Student: Which surface of the target, a BTB domain-containing protein from Emiliania huxleyi, does this 78-residue minibinder cover?

Target: MFGIGMRERDAAEVTVAHTDLASFTALVRYLLTDQFDLGEEEGRAQRALDLRELAQMYQVPRLELLCAQALQESVAPATAVPLLEAAHTMGDGRLRAQCRRFVADHAAEVRASGGVEQLRDFGVAKGLLGDALDQVAELKGTVAVLKVTVAARDVELEKVRAEVAERA

Starting binder: SNHIFNMPPPTPANRAEFERKLAVVRAGLREARARGGRLSPEEKERLARELGEAAIRMFGLAPSDEDVLIQIVKDLMD

Predicted structure:
């Protein structure tokens, strides 16, 4: 291992240390310059989570709020399930509700982005299943109402057509 | 979990000292930029060291991390 050149294992350890330093650097940058900078779009949600935890730990409430807002803006098909898991763990009810609504409203895109495979917490998964079952029940009720409405409109339309035909 | 993120919160005294040093650095950066320049290398080193020492205490970091923190602060002063 170590003779083959300090391989990717050493790079991974440097990467882990670099990640810790990156979050800390972002905290210090904010404190020194008021600059809130999460960098590139890829990985932004995770960087916001890391920085939020640091801001909470060291009692920097304005930065914690900025990170929370950035997380809300980061909800997308690829991030919705990981963010839901994180929101559940940290107790962020607003982000959790937003992510649950996003999954419900964009289920196909979330699933296509690997959302089912991203689930780790059974309680989170049970909640999403309950949401899906509730939606199915609601949609079935809506369809039933619409069927009655269309039938009533068809009956009324036929009466009008018959009346027009008799007057001719 | 990360050991850095499991450290206890800062004491009020450590926080106050860090905030005081932070305010000095912020004022120095603002003044330098107002005259179209940067902090001198000597000012940067001194302020970064003072802030870094206060940060070690505020964030509960190991004293061995001081040089890395000072360098981070110096880089951010540019």
């Amino acid at each position: 291992m170590f003779g083959i050149g300090m391989r990717e294992r050493d790079a991974a350890e440097v990467t882990v240390a670099h990640t810790d330093l990156a979050s800390f650097t972002a905290l210090v940058r904010y404190l020194l310059t008021d600059q809130f900078d999460l960098g590139e779009e890829e990985g932004r949600a995770q960087r916001a989570l890391d920085l939020r935890e640091l801001a909470q730990m060291y009692q920097v409430p304005r930065l914690e709020l900025l990170c929370a807002q950035a997380l809300q803006e980061s909800v997308a098909p690829a991030t919705a399930v990981p963010l839901l898991e994180a929101a559940h763990t940290m107790g962020d009810g607003r982000l959790r509700a937003q992510c649950r609504r996003f999954v419900a409203d964009h289920a196909a895109e979330v699933r296509a982005s690997g959302g089912v495979e991203q689930l780790r917490d059974f309680g989170v998964a049970k909640g999403l299943l309950g949401d899906a079952l509730d939606q199915v029940a609601e949609l079935k009720g809506t369809v039933a109402v619409l069927k009655v409405t269309v039938a009533a409109r068809d009956v009324e339309l036929e009466k009008v057509r018959a009346e027009v035909a008799e007057r001719a | 979990s990360n050991h850095i993120f499991n450290m206890p919160p800062p004491t009020p005294a450590n926080r106050a000292e860090f905030e005081r040093k932070l305010a000095v650095v912020r004022a120095g950066l603002r003044e330098a930029r107002a005259r179209g320049g940067r902090l001198s290398p000597e000012e940067k080193e001194r302020l970064a060291r003072e802030l870094g020492e206060a940060a070690i205490r505020m964030f509960g970091l190991a004293p061995s991390d001081e040089d890395v923190l000072i360098q981070i602060v110096k880089d951010l002063m540019d």

Tutor: A largely hydrophobic helical patch, including target F24, V28, L31, L32 and Y58, bordered by a strand at A17 to D20. All structures and binding outcomes here are computed predictions, not measurements. Each variant is compared with its parent, the best design so far.

Student: Rate F59Y/L76K: helps, hurts, or neutral?

Tutor: It hurts predicted binding badly, leaving no reliable pose. In the parent, binder F59 sits against target F24, L27 and Y58, and binder L76 against target V28 and L32. A hydroxyl and a charge probably suit these greasy sites poorly.

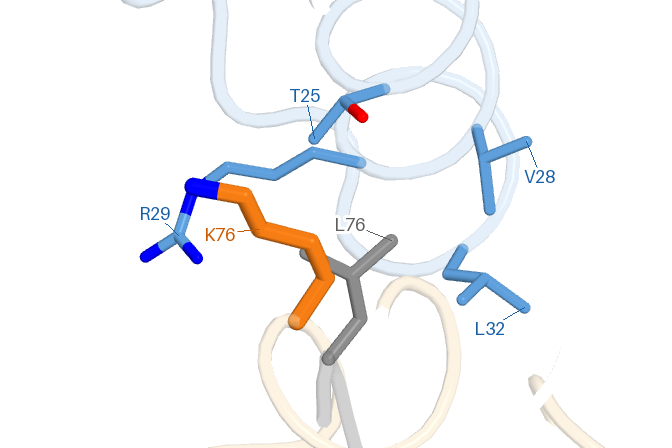
L76K, with the old side chain gray, the new one orange, and target T25, V28, R29 and L32 blue. Throughout, dashed lines are the polar contacts of just the one model drawn; only those that persist from model to model count as bonds in the text.

Student: I'm considering ordering L22F/V68E. Does it bind better or worse?

Tutor: Worse; predicted binding drops. Binder F22 still covers target L31 and L32, and binder E68 reaches target L21. But the pose shifts, and binder R26 loses its hydrogen bond to target L31's backbone, perhaps crowded by the ring.

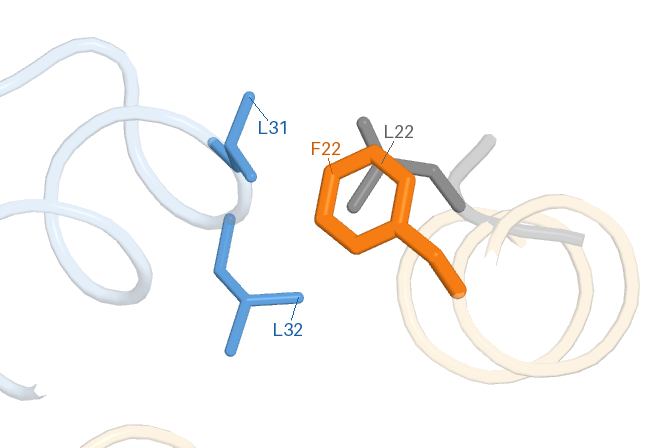
L22F beside target L31 and L32.

Student: Is binding better after F5V/F18V/L22W, or not?

Tutor: It's predicted to be far worse, with no dependable complex. The valines shorten side chains that touched target L54, M57 and L31, while tryptophan adds bulk beside target L31 and L32. Both gaps and crowding may contribute.

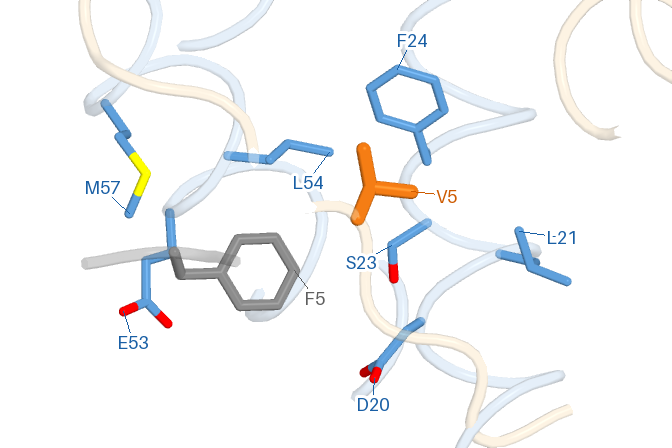
F5V, laid onto the parent's pose, near target F24, L54 and M57.

Student: Before I order I4Q/F5Y, does it hurt binding?

Tutor: No, it's predicted to be essentially neutral, so the parent stays. Binder position 4 lets go of target D20, while binder Y5 hydrogen-bonds to target T19's backbone in a shifted pose. Gains and losses may cancel.

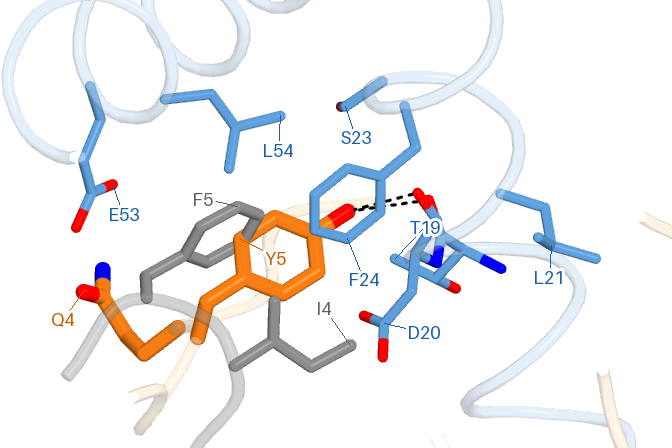
I4Q/F5Y near target T19, D20 and L54.

Student: Report the expected outcome of R15N/R26M.

Tutor: Likely severely impaired, with no trustworthy pose. In the binder's first helix, R15 hydrogen-bonded to the backbone of target Y58 and Q59, and binder R26 formed a salt bridge with target D34. Asparagine has less reach, and methionine has no charge.

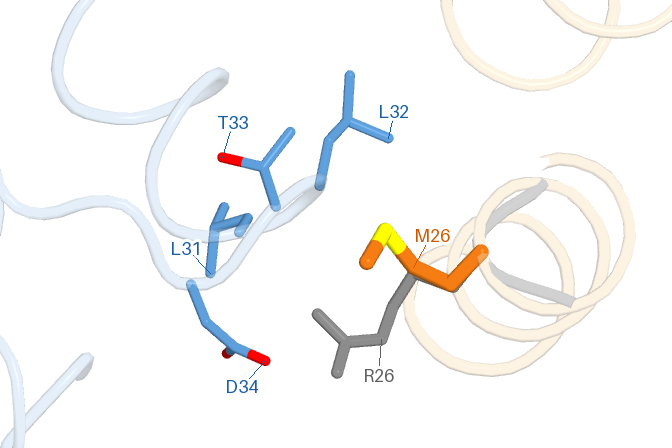
R26M, laid onto the parent's pose, near target L31, L32 and D34.

Student: Does L22E/R26T/F59I help, hurt, or change nothing?

Tutor: It hurts greatly in the prediction, and the binder finds no clear placement. Plausible causes are an acid beside target L31 and L32, the missing salt bridge, and the loss of a ring against target F24 and Y58.

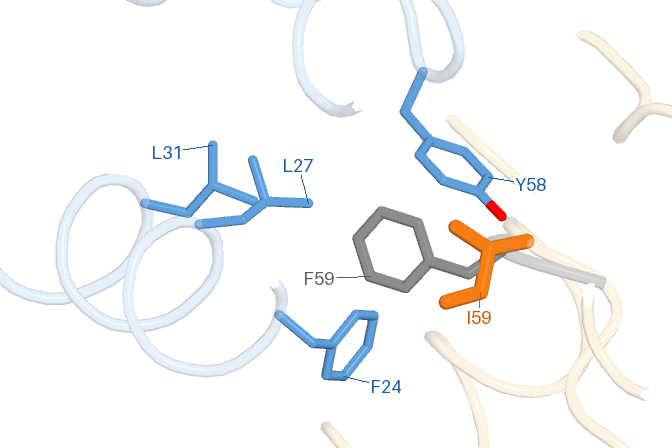
F59I, laid onto the parent's pose, with target F24, L27, L31 and Y58.

Student: Would R26D/I72S bind better or worse if I ordered it?

Tutor: Far worse, as modelled, with no convincing pose. Aspartate probably repels target D34, and serine removes hydrophobic bulk where the binder's third helix met target T25.

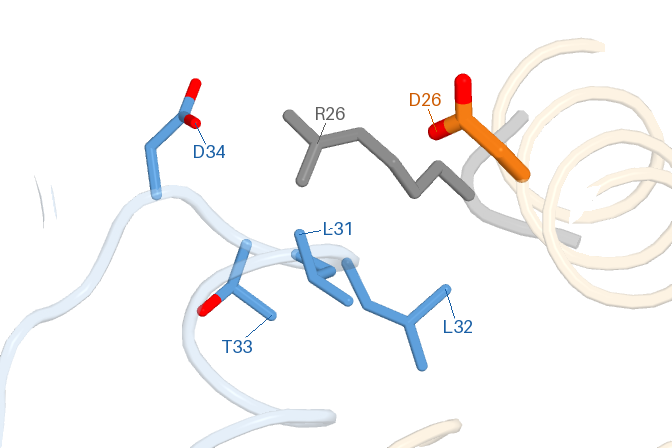
R26D near target L31, L32 and D34.

Student: Is binding better after I4T/N6T?

Tutor: Yes, predicted binding is far better, and this becomes the parent. Binder T4 only grazes target D20, but binder T6 packs against target V16 and H18 and hydrogen-bonds to the latter, where asparagine had no steady contact. The pose shifts, and binder H3 and F5 pair backbone to backbone with target L21 and T19. Threonine favors extended strands, which may encourage this pairing, though neither mutation is tested alone.

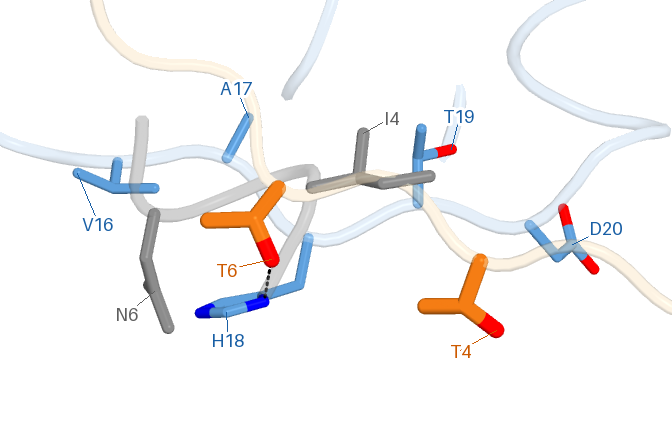
I4T/N6T along target V16 to D20, with the old binder laid onto the new pose.

Student: Before P9H/R26L goes on the order sheet, does it hurt?

Tutor: Yes, predicted binding suffers heavily. In the binder's loop, histidine loses proline's contacts with target V14 and M57. Binder L26 still touches target L32, but its side chain can neither hydrogen-bond to the backbone nor pair with target D34.

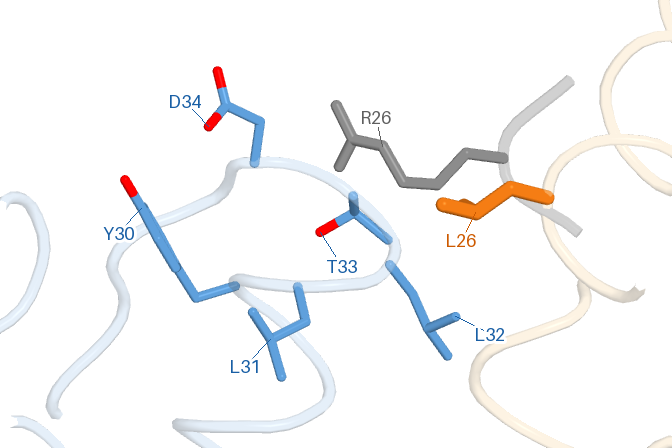
R26L beside target L31, L32 and D34.

Student: What is the expected outcome of M58Y/L61N/I72R?

Tutor: Likely much impaired, without a credible pose. Binder M58 and L61 only brushed the target, whereas binder I72 nestled against target L21, F24 and T25. Burying arginine there is a plausible cause, though not an isolated one.

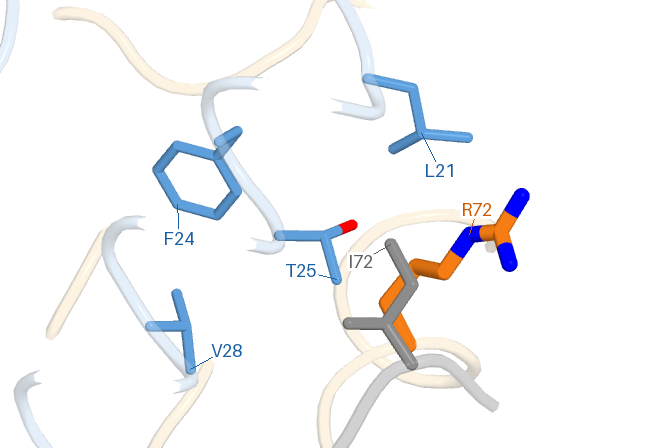
I72R among target L21, F24, T25 and V28.

Student: How do you rate F5R/F59M/L76H?

Tutor: It hurts predicted binding badly. Binder H76 gains a hydrogen bond to target R29, but binder R5 loses phenylalanine's packing against target L21 and F24, and binder M59 misses target L27. The pose moves, and backbone pairing with target T19 and L21 disappears.

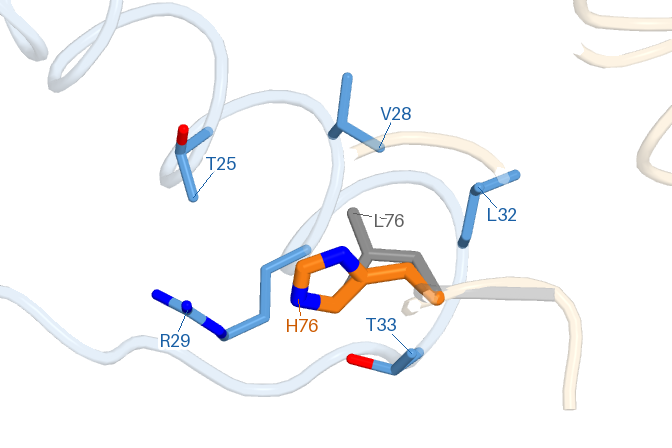
L76H near target V28, R29 and L32, with the old binder laid onto the new pose.

Student: I'm deciding whether to order T6L/P8H/L69H. Better or worse?

Tutor: Better; predicted binding improves, making this the parent. Binder L6 still covers target V16 and H18, so threonine's hydrogen bond appears dispensable. Binder H8 keeps the backbone hydrogen bond to target Y58, and binder H69 stays against target F24. Nearby, binder M7 gains target L54 but loses other contacts, so the improvement has no clear explanation.

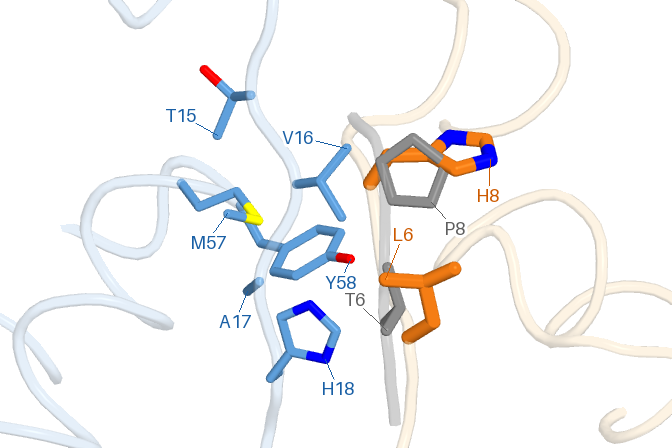
T6L/P8H near target V16, H18 and Y58.

Student: Does H3W/L22M/L29Y improve binding, or not?

Tutor: No, it's predicted to be worse. Binder W3 adds packing against target L21, binder M22 retains leucine's partners, and binder position 29 moves from target L32 to T33. Leaving that hydrophobic leucine may be costly.

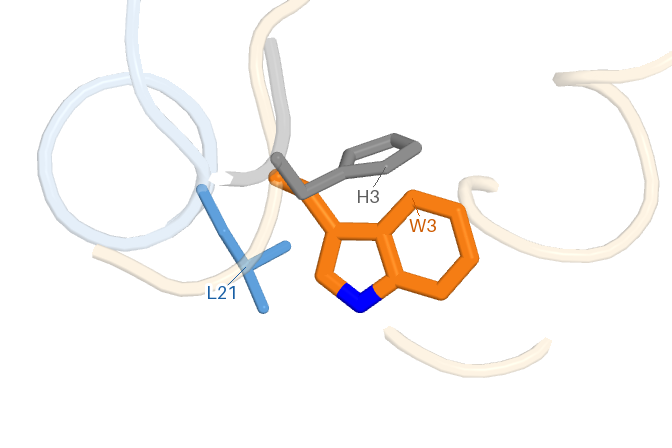
H3W beside target L21.

Student: Before I order R15M/F59D, will binding suffer?

Tutor: Yes, severely, by prediction. Binder M15 loses arginine's hydrogen bond to target Y58. Binder D59 bonds to that tyrosine but abandons target F24, L27 and L31, probably too oily a site for a carboxylate. The pose shifts, and binder F5 unpairs from target T19.

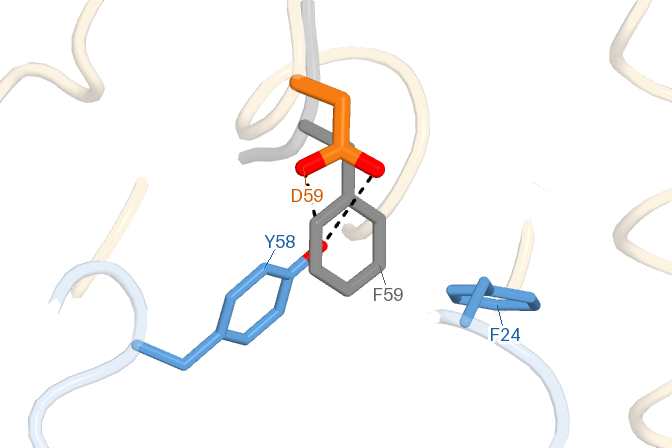
F59D with target F24 and Y58, the old binder laid onto the new pose.

Student: Give the expected outcome of L22I/V25L/I72F.

Tutor: Likely impaired relative to the parent. Binder L25 keeps target L32, but binder I22 loses target L31, and binder F72 trades target L21 and F24 for R29. All three remain hydrophobic, suggesting that shape matters too.

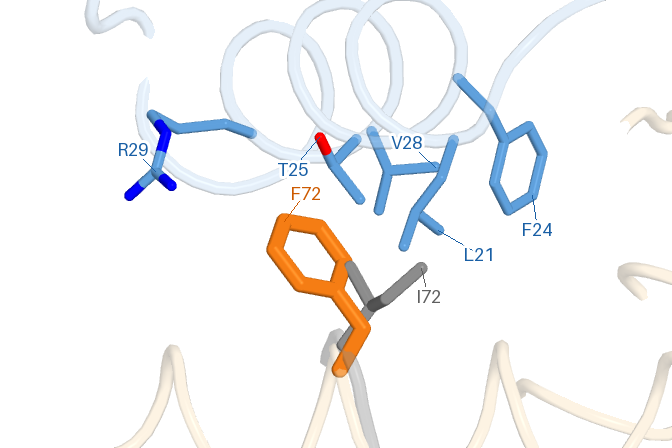
I72F with target L21, F24, T25, V28 and R29.

Student: Rate R15P/R26G: helpful, harmful, or neutral?

Tutor: Very harmful in the prediction, with no reliable complex. Both arginines' polar contacts are removed, and proline and glycine may also destabilize the binder's first helix.

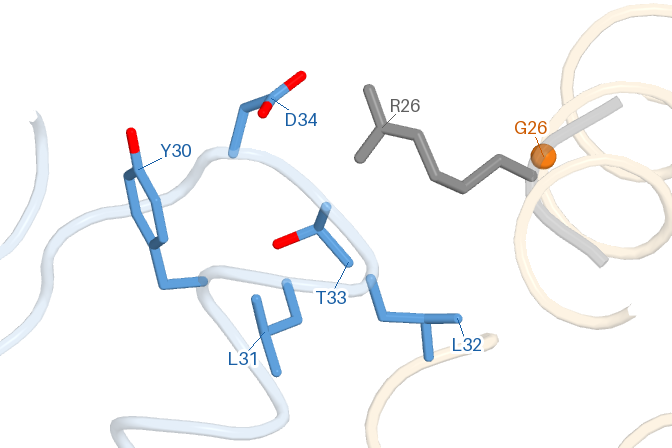
R26G, laid onto the parent's pose, near target L31, L32 and D34.

Student: If I order M7I/M58I/H69V, should I expect better or worse?

Tutor: Worse; computed binding drops. Binder I7 keeps its backbone pairing with target A17 but loses target F24 and L54, perhaps lacking methionine's reach. Binder I58 still only skims target Y58, and binder V69 still meets target F24.

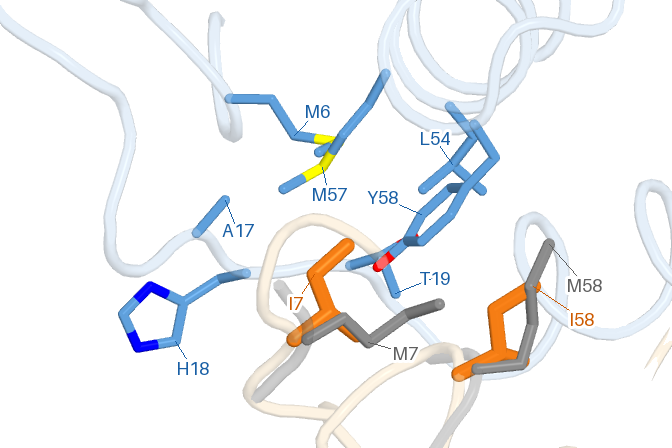
M7I/M58I near target A17, L54, M57 and Y58.

Student: Is binding better after P9Y/I72Y?

Tutor: No, it's predicted to be far worse. Binder Y9 holds target M57 but loses T15. Binder Y72 keeps only target L21, giving up F24, T25 and V28, so the ring may not fit isoleucine's niche. The binder's strand loses packing too.

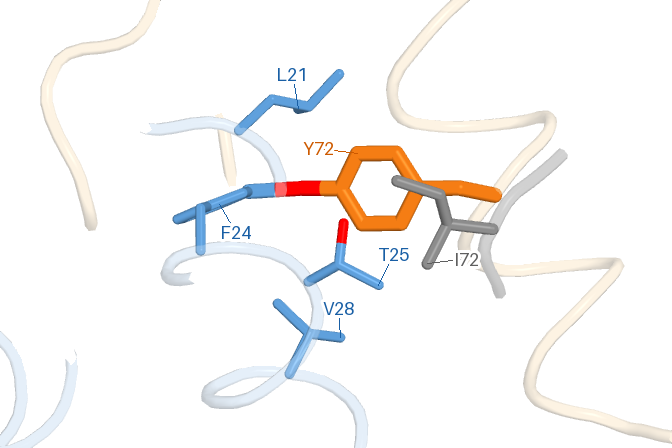
I72Y with target L21, F24, T25 and V28.

Student: Which design is best overall?

Tutor: The one combining I4T/N6L/P8H/L69H, predicted to bind far better than the start, with a confidently modelled interface.

Final binder: SNHTFLMHPPTPANRAEFERKLAVVRAGLREARARGGRLSPEEKERLARELGEAAIRMFGLAPSDEDVHIQIVKDLMD

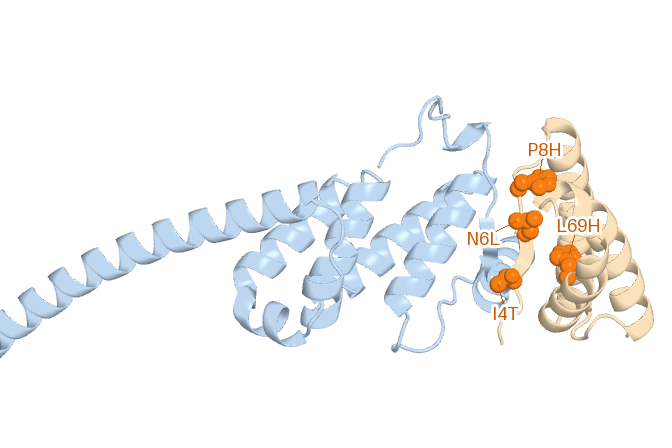
The final complex, with the target pale blue, the binder pale orange, and side chains that differ from the start as orange spheres.

Student: What does this target want from a binder?

Tutor: The predictions favor an extended segment whose backbone, at binder H3, F5 and M7, pairs with target L21, T19 and A17. Threonine at binder position 4, with threonine or leucine at 6, accompanies that pairing.

They also favor closely fitting hydrophobic side chains. Binder F59 lies among target F24, L27, L31 and Y58. Binder F18, L22, V25 and L29 cover target L31 and L32, while binder I72 and L76 follow the target helix from L21 to L32. At the rim, binder R15 and R26 supply long hydrogen-bond donors for the target's backbone, and the latter pairs with target D34.

Because the mutations come in groups, individual roles are inferences. Still, the predictions argue against replacing those arginines, putting charges at binder positions 5, 22, 59, 72 or 76, or forcing aromatic rings into 22 and 72.